Target, an ATP-cone domain-containing protein from Lachnospiraceae: MLYIEMDKIAYRRDGTIYTEPRDEAMEKDINETLLLNGIRKEDGTVRDTSTELLKGRRDAYDRASRMMSELNRRGKCTSAAVKKIMDDLLNKEEREEYAGVKLYYFRKKYDSLKKRGL

Starting design, a minibinder of 92 residues: NFYKEKLKDKLEKEFIKDMKKVAKEAGVKLEEDEIEDAFYNVLYEIEWNGKFDKEVIKIIAGIVANQLGPKLKKGIEKILKKYKDSFIELVN

A model of the two together, with the target as the first chain:
Amino acid sequence: MLYIEMDKIAYRRDGTIYTEPRDEAMEKDINETLLLNGIRKEDGTVRDTSTELLKGRRDAYDRASRMMSELNRRGKCTSAAVKKIMDDLLNKEEREEYAGVKLYYFRKKYDSLKKRGL
Amino acid sequence: NFYKEKLKDKLEKEFIKDMKKVAKEAGVKLEEDEIEDAFYNVLYEIEWNGKFDKEVIKIIAGIVANQLGPKLKKGIEKILKKYKDSFIELVN
């Protein structure tokens, strides 16, 4: 990647990449130069059928969301539990594919739980 | 399945709209991505329970309220009841 501040990278559930805080120049590069979000046709369908990157990011986001749902079901969704998941993801000898998507998701959940004193 | 994806997108948009209203009325600040996650948590919980009747709606509303804020439980329950048939159609 050519970007100096990669900590701005954010992910949507549909697999698209964007920036937080918004960086219009970086988003232009993401969408127009690097084509990381695929090419959308005029009828609204996504043309990026030749790569699995969009699909892989969607699947990783969905899996992280399901892990969070399982924590919520146990009734003990705390920042400590989320941090454990993040640490486990970071400490694997072989990193999972799309681990960045999952780490982004759980970092946002961690921050939200911390703010609420959980 | 194209039909189910269209149904899901429509239901998600309506769910987000109603949740924003419920949150505003309760004085609870929610980000849109938190509401989106709540929608998919509802889908997960329907799958887990294997049904979506009146009693399961109360249980799921409680779980989602623990995620978003306990003041929202009654509002979430009303939303799930409002869209009960749509949720059932989506998961079948």

The site was a largely helical face of the target, rich in basic residues (R66, R73, K108, K109, R116 and, from a loop, R13), with polar groups such as D62, S65, S69, N72, Y105 and S112 among them. The starting binder met it mainly through helix 2. Binder D33 formed a salt bridge with target K108, D37 with R13 and K109, E45 with R73, and E47 with R66. Binder E34, D37 and N41 hydrogen-bonded to target S112, Y105 and S69, respectively. Binder E36 and Y40 lay against target R13, Y44 against S69, and W48 against R73. From helix 3, binder Q67 made a backbone hydrogen bond with target R116.

The effect of each replacement was judged from how a predicted structure scored at its interface, so structures and outcomes alike were computed, not measured.

## Variant 1: Y40T

Replacing Y40 in binder helix 2 with threonine lowered the predicted affinity relative to the starting design. The tyrosine had rested against target R13. Threonine hydrogen-bonded to target R13 and S65 and touched S65 and R66. Elsewhere, binder E12 paired with target R13 and binder K8 with target D62, but K8 also approached the like-charged R13, and binder D37 lost its salt bridge to that arginine. The added polar contacts apparently did not make up for the missing ring and the rearranged charges.

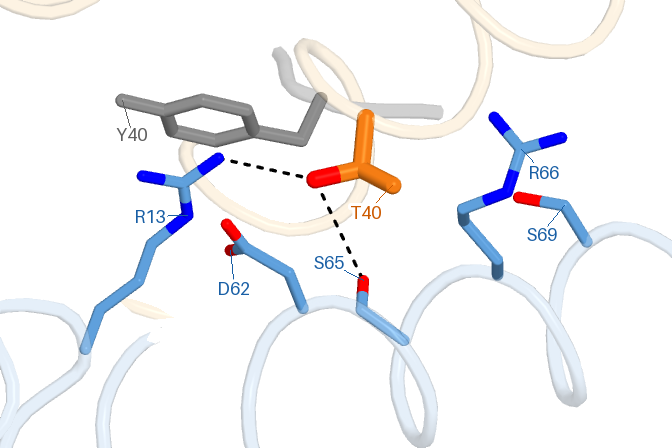
Y40T is shown with the old side chain in gray, the new one in orange, and target R13, D62, S65, R66 and S69 in blue. Each close-up shows one of several predicted models, with close polar atoms joined by dashes; some don't hold up in repeat predictions, and the text doesn't count them.

## Variant 2: L68K

L68K, in binder helix 3, scored about level with the starting design, which remained the running best. The leucine had only grazed target R116, and the lysine sat near the like charge of target K109. Binder Y44 gained hydrogen bonds to target D62 and S65, while binder D37 stopped packing against target Y105. Either these changes offset one another or this peripheral position mattered little.

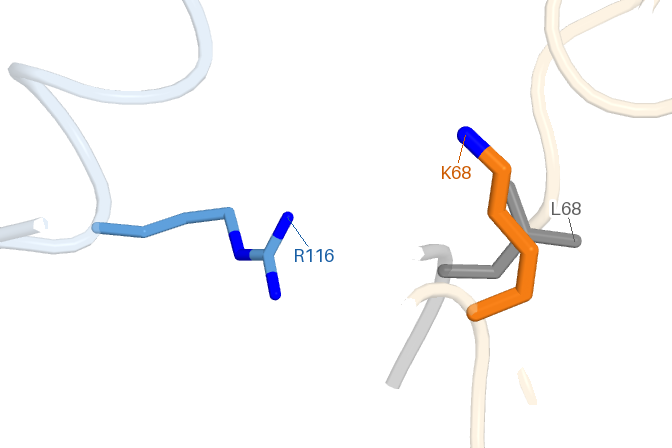
The L68K replacement is shown beside target R116.

## Variant 3: D33Q

The modelled interaction became weaker with D33Q in helix 2. The aspartate had formed a salt bridge with target K108, which a neutral amide cannot reproduce. The variant could not be placed reliably on the target, so the loss of that charge pair was a plausible cause only.

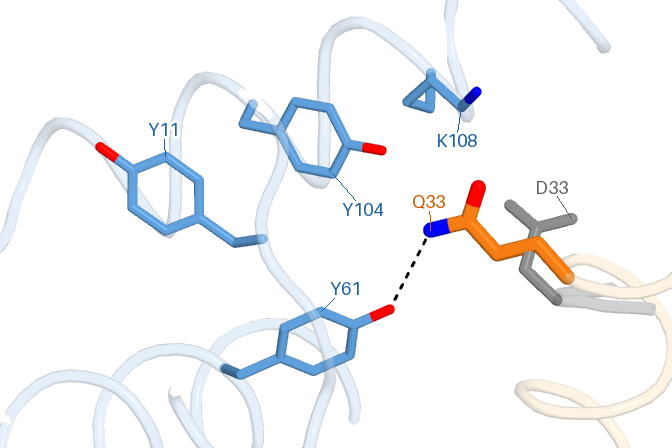
D33Q is shown with target Y11, Y61, Y104 and K108.

## Variant 4: Y40K

Y40K scored far below the starting design. It exchanged the helix 2 ring that lay against target R13 for a flexible, positively charged chain, and no dependable binding geometry emerged. An aromatic face suits the flat guanidinium group of arginine, whereas lysine would be expected to give up that packing and add repulsion.

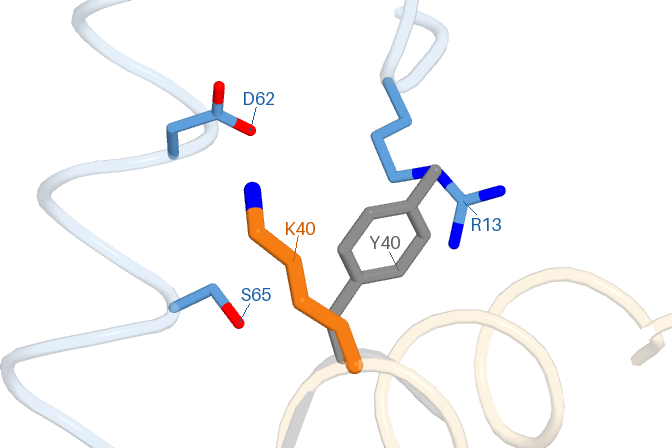
Y40K is shown with target R13, D62 and S65.

## Variant 5: Q67N

Predicted affinity was higher with Q67N in helix 3, and this variant became the running best. Asparagine kept the backbone hydrogen bond that glutamine had made with target R116 and also packed against target N72. Binder I63 came into contact with N72 as well, and binder D37 with the side of target K109. Because the amide chemistry was unchanged, the gain probably came from closer packing.

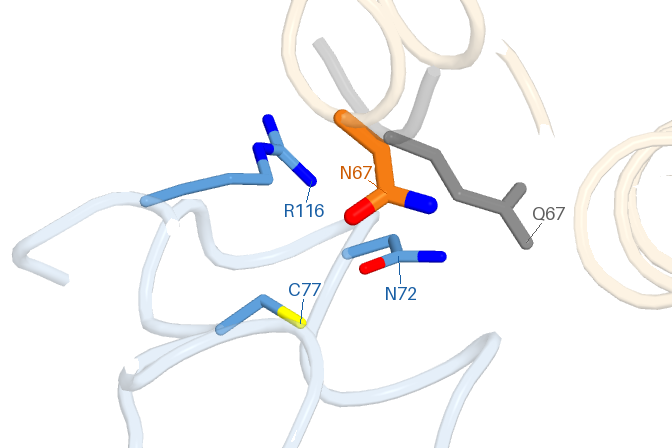
Q67N is shown with target N72, C77 and R116.

## Variant 6: W48R

Adding W48R in helix 2 to the Q67N design made the modelled interaction much weaker. The tryptophan had lain against target R73. Arginine still touched R73 and formed a salt bridge with target E70, but it brought positive charges together, and binder D37 lost its packing against target K109. Repulsion and the loss of the broad indole surface seemed to outweigh the new charge pair.

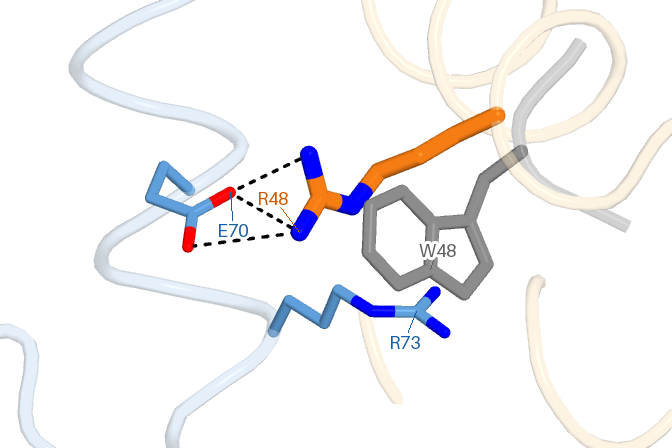
W48R is shown with target E70 and R73.

## Variant 7: Y44Q

Y44Q, also in helix 2, gave a far lower predicted affinity than the running best. In that design, the tyrosine packed against target R66 and S69 and hydrogen-bonded to target E70. The variant's position on the target was uncertain. Glutamine can form hydrogen bonds but has no broad ring, which suggested that the size and shape of tyrosine mattered here.

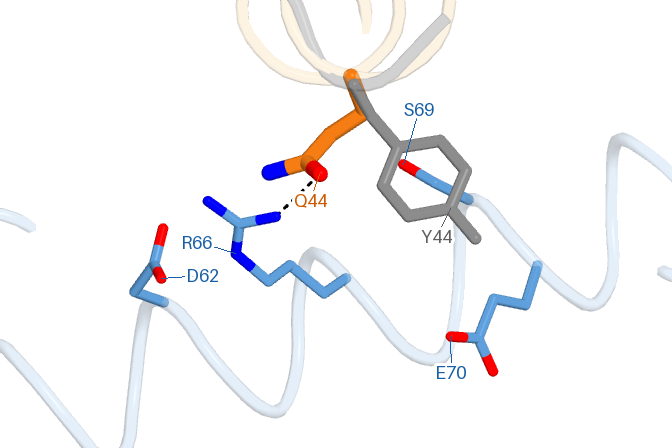
Y44Q is shown with target D62, R66, S69 and E70.

## Variant 8: D37N

With D37N in helix 2, the design scored far below the running best. The aspartate had formed salt bridges with target R13 and K109, hydrogen-bonded to target Y105, and packed against Y105 and K109. No trustworthy arrangement was predicted for the variant. Since asparagine is nearly the same size and shape, the result pointed to the negative charge as the important feature between these basic residues.

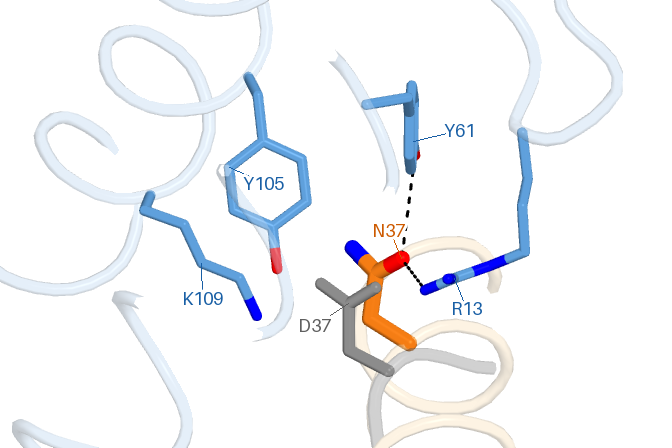
D37N is shown with target R13, Y61, Y105 and K109.

## Variant 9: N41T

The helix 2 replacement N41T weakened the modelled interaction. In the running best, the asparagine hydrogen-bonded to target S69 and N72, whereas threonine scarcely reached S69. Binder Y44 also traded its hydrogen bond with target E70 for bonds to R13, D62 and S65. The shorter, branched side chain probably could not span the gap that the amide had bridged.

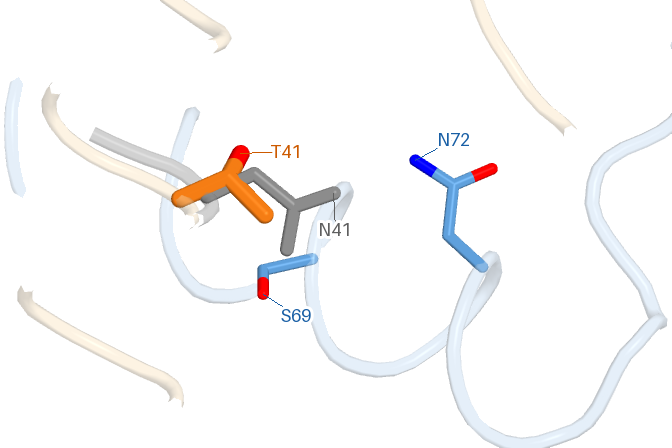
N41T is shown with target S69 and N72.

## Variant 10: I63L

I63L in helix 3 scored above the running best and was carried forward with Q67N. Like isoleucine, leucine packed against target N72, but the residue now made a backbone hydrogen bond with it too. Binder N67 lost its contact with N72, and binder Y44 left target S69 and E70 to hydrogen-bond with R13, D62 and S65. A similar Y44 shift had accompanied the weaker N41T variant, so that shift alone did not ensure a gain. Moving the side-chain branch away from the backbone may have let helix 3 sit better against N72.

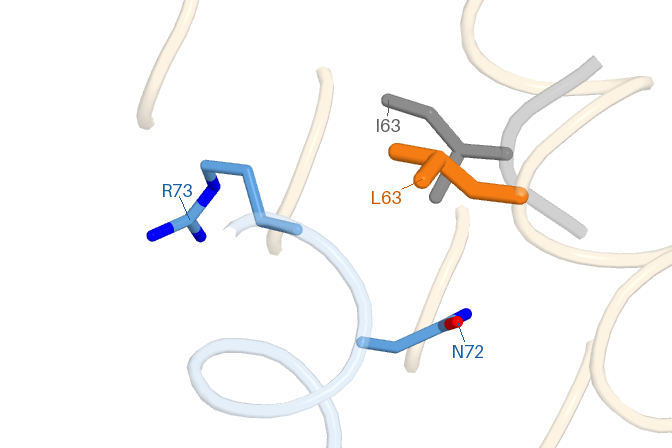
I63L is shown with target N72 and R73.

## Variant 11: E34R

Predicted affinity was much lower after E34R in helix 2. The glutamate made only marginal contact with target S112 in the running best, and the variant had no reliable placement, so direct contacts did not explain the size of the loss. Reversing a charge next to such a basic surface may have turned longer-range attraction into repulsion.

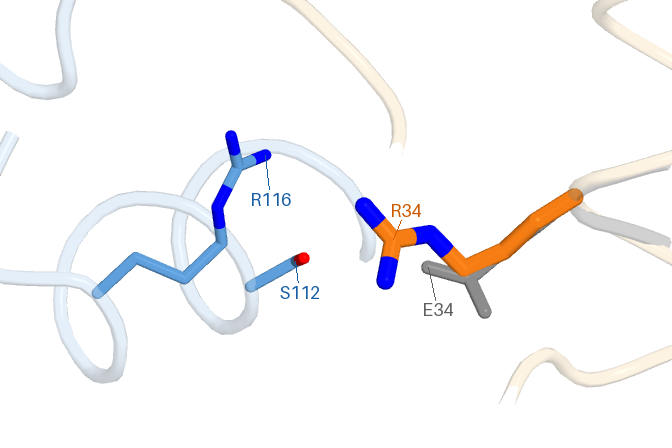
E34R is shown with target S112 and R116, with the variant overlaid on the earlier design's pose.

## Variant 12: E47M

The modelled interaction grew far weaker when methionine replaced E47 in helix 2. The glutamate had formed a salt bridge with target R66, and the prediction did not settle on a clear complex without it. Methionine has a comparable reach but no charge, suggesting that this position depended on its carboxylate.

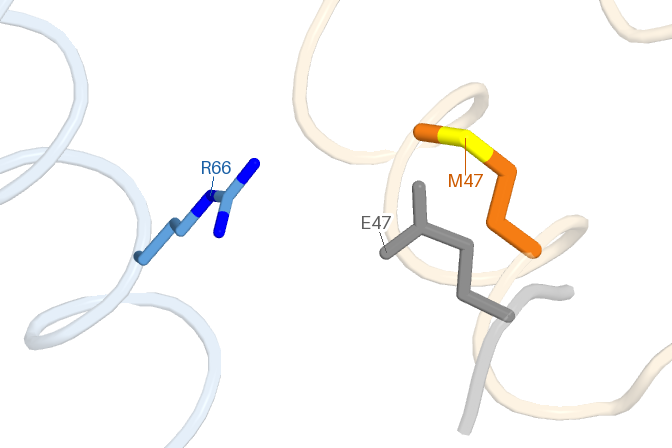
E47M is shown beside target R66.

## Variant 13: L63K

L63K in helix 3 scored below the running best. Leucine had provided packing and a backbone hydrogen bond at target N72, while lysine only brushed target N72 and R73. Nearby, binder N66 lost its hydrogen bond to N72 and its backbone bond with target R116, although binder E36 gained a salt bridge with target R13. A positive side chain near R73 plausibly loosened the seating of helix 3.

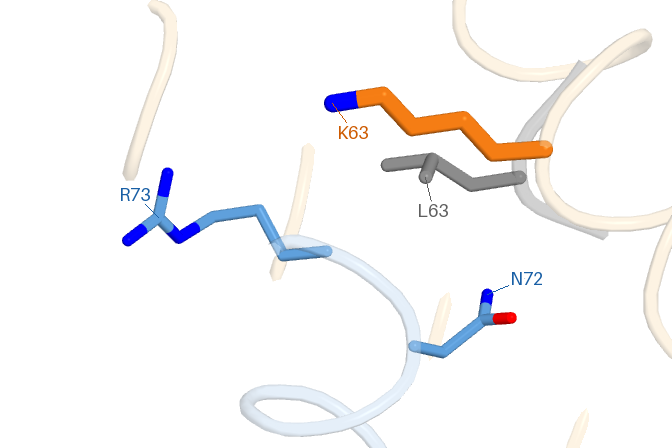
L63K is shown with target N72 and R73.

## Variant 14: Y40M

Y40M left the predicted affinity far lower than that of the running best. The tyrosine had still been lying against target R13, and the methionine variant could not be positioned with confidence. Small polar, basic and flexible hydrophobic side chains had now all fared worse at this helix 2 position, consistent with a preference for tyrosine's flat ring, although the role of its hydroxyl was not tested separately.

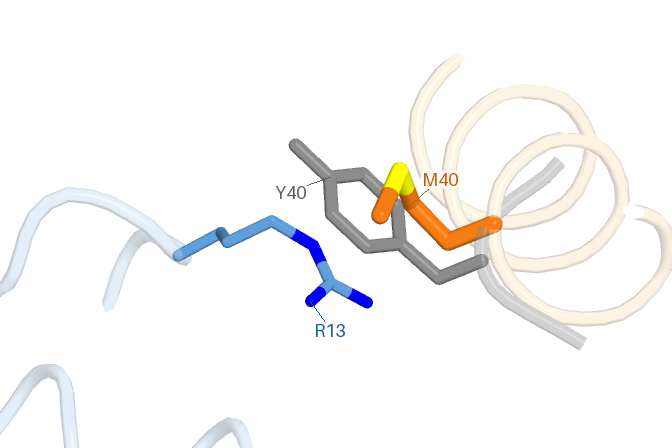
Y40M is shown beside target R13.

## Variant 15: E36H

A weaker modelled interaction followed E36H in helix 2. The glutamate had been in only light contact with target R13, and histidine had no persistent partner on the target. So small a change in contacts explained little, but as at binder position 34, removing an acid may have reduced attraction to the basic site.

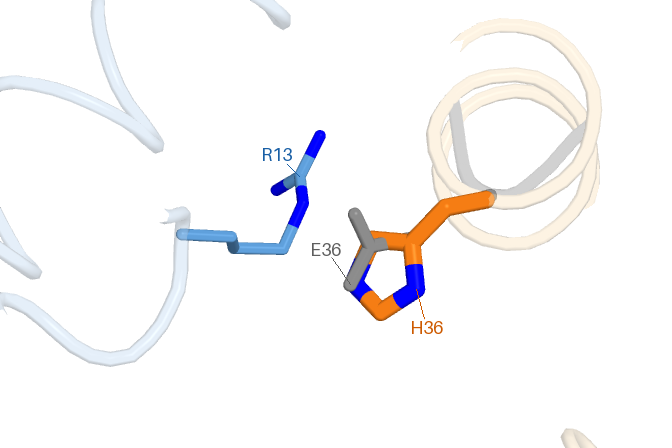
E36H is shown beside target R13.

## Variant 16: N67M

N67M in helix 3 raised the predicted affinity and became the running best, with L63 retained. Methionine preserved the backbone hydrogen bond that asparagine had made with target R116, and it added packing against target M68, N72, C77 and K109. Binder D37 gained a hydrogen bond to target S65 as binder Y44 lost its own, binder E45 bonded to target S69, and binder N66 touched target C77. The long nonpolar side chain appeared to fill a partly hydrophobic patch that neither amide had fully used.

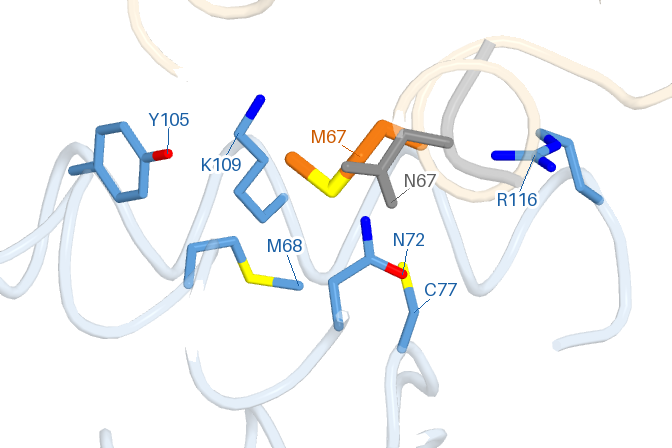
N67M is shown with target M68, N72, C77, Y105, K109 and R116.

## Variant 17: W48D

W48D in helix 2 scored below the running best and was not kept. Aspartate formed a salt bridge with target R73 in place of the tryptophan's packing. Binder Y44 regained its hydrogen bond to target S65, but binder D37 and N41 lost theirs to target S65 and S69, respectively, and binder L63 no longer packed against target N72. Together with W48R, this suggested that a large aromatic surface suited R73 better than either charge did.

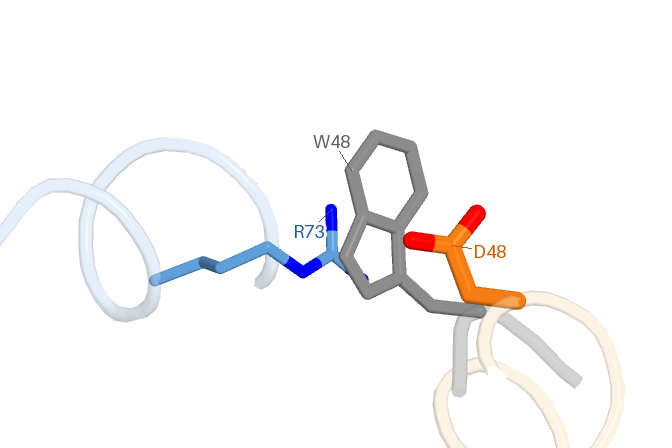
W48D is shown beside target R73.

## Final design

The best design overall was variant 16, which differed from the start by I63L and Q67M, the latter reached by way of asparagine. It scored far above the starting design, and its interface was predicted with confidence.

Final sequence: NFYKEKLKDKLEKEFIKDMKKVAKEAGVKLEEDEIEDAFYNVLYEIEWNGKFDKEVIKIIAGLVANMLGPKLKKGIEKILKKYKDSFIELVN

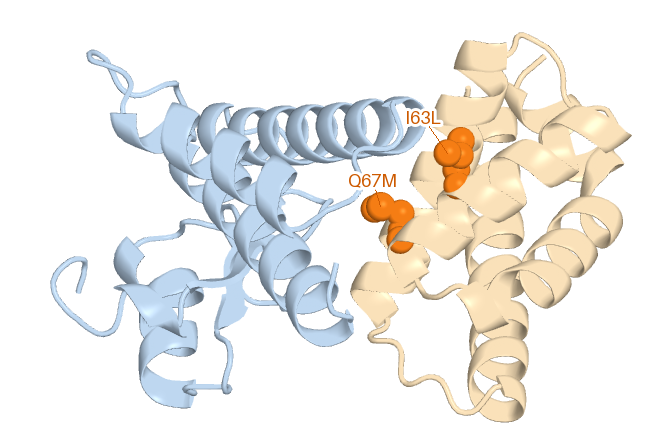
The whole final complex is shown with the target in pale blue, the binder in pale orange, and the side chains that differ from the start as orange spheres.

## What the target wants from a binder

The predictions favored an acidic helix 2 facing the target's basic surface. Binder D37, between target R13 and K109, and binder E47, at target R66, were especially sensitive to neutral replacements, and binder D33, at target K108, less so. Binder E34 and E36 were preferred over the alternatives tried despite their light contacts. Binder E45 paired with target R73 but was never varied.

Among these acids, the predictions favored aromatic side chains against the target's arginines: binder Y40 at R13, Y44 at R66 and its neighbors, and W48 at R73. Binder position 41 was better served by an amide that could reach target S69 than by threonine. All the predicted gains came from helix 3, where the best combination was leucine at position 63 against target N72 and methionine at position 67 against target M68, N72, C77 and K109, with binder N66 hydrogen-bonding alongside.

The changes to avoid, by these predictions, were removing the acids of helix 2, placing positive charge at binder positions 34, 40, 48 or 63, and giving up an aromatic ring, even in exchange for a new hydrogen bond or salt bridge.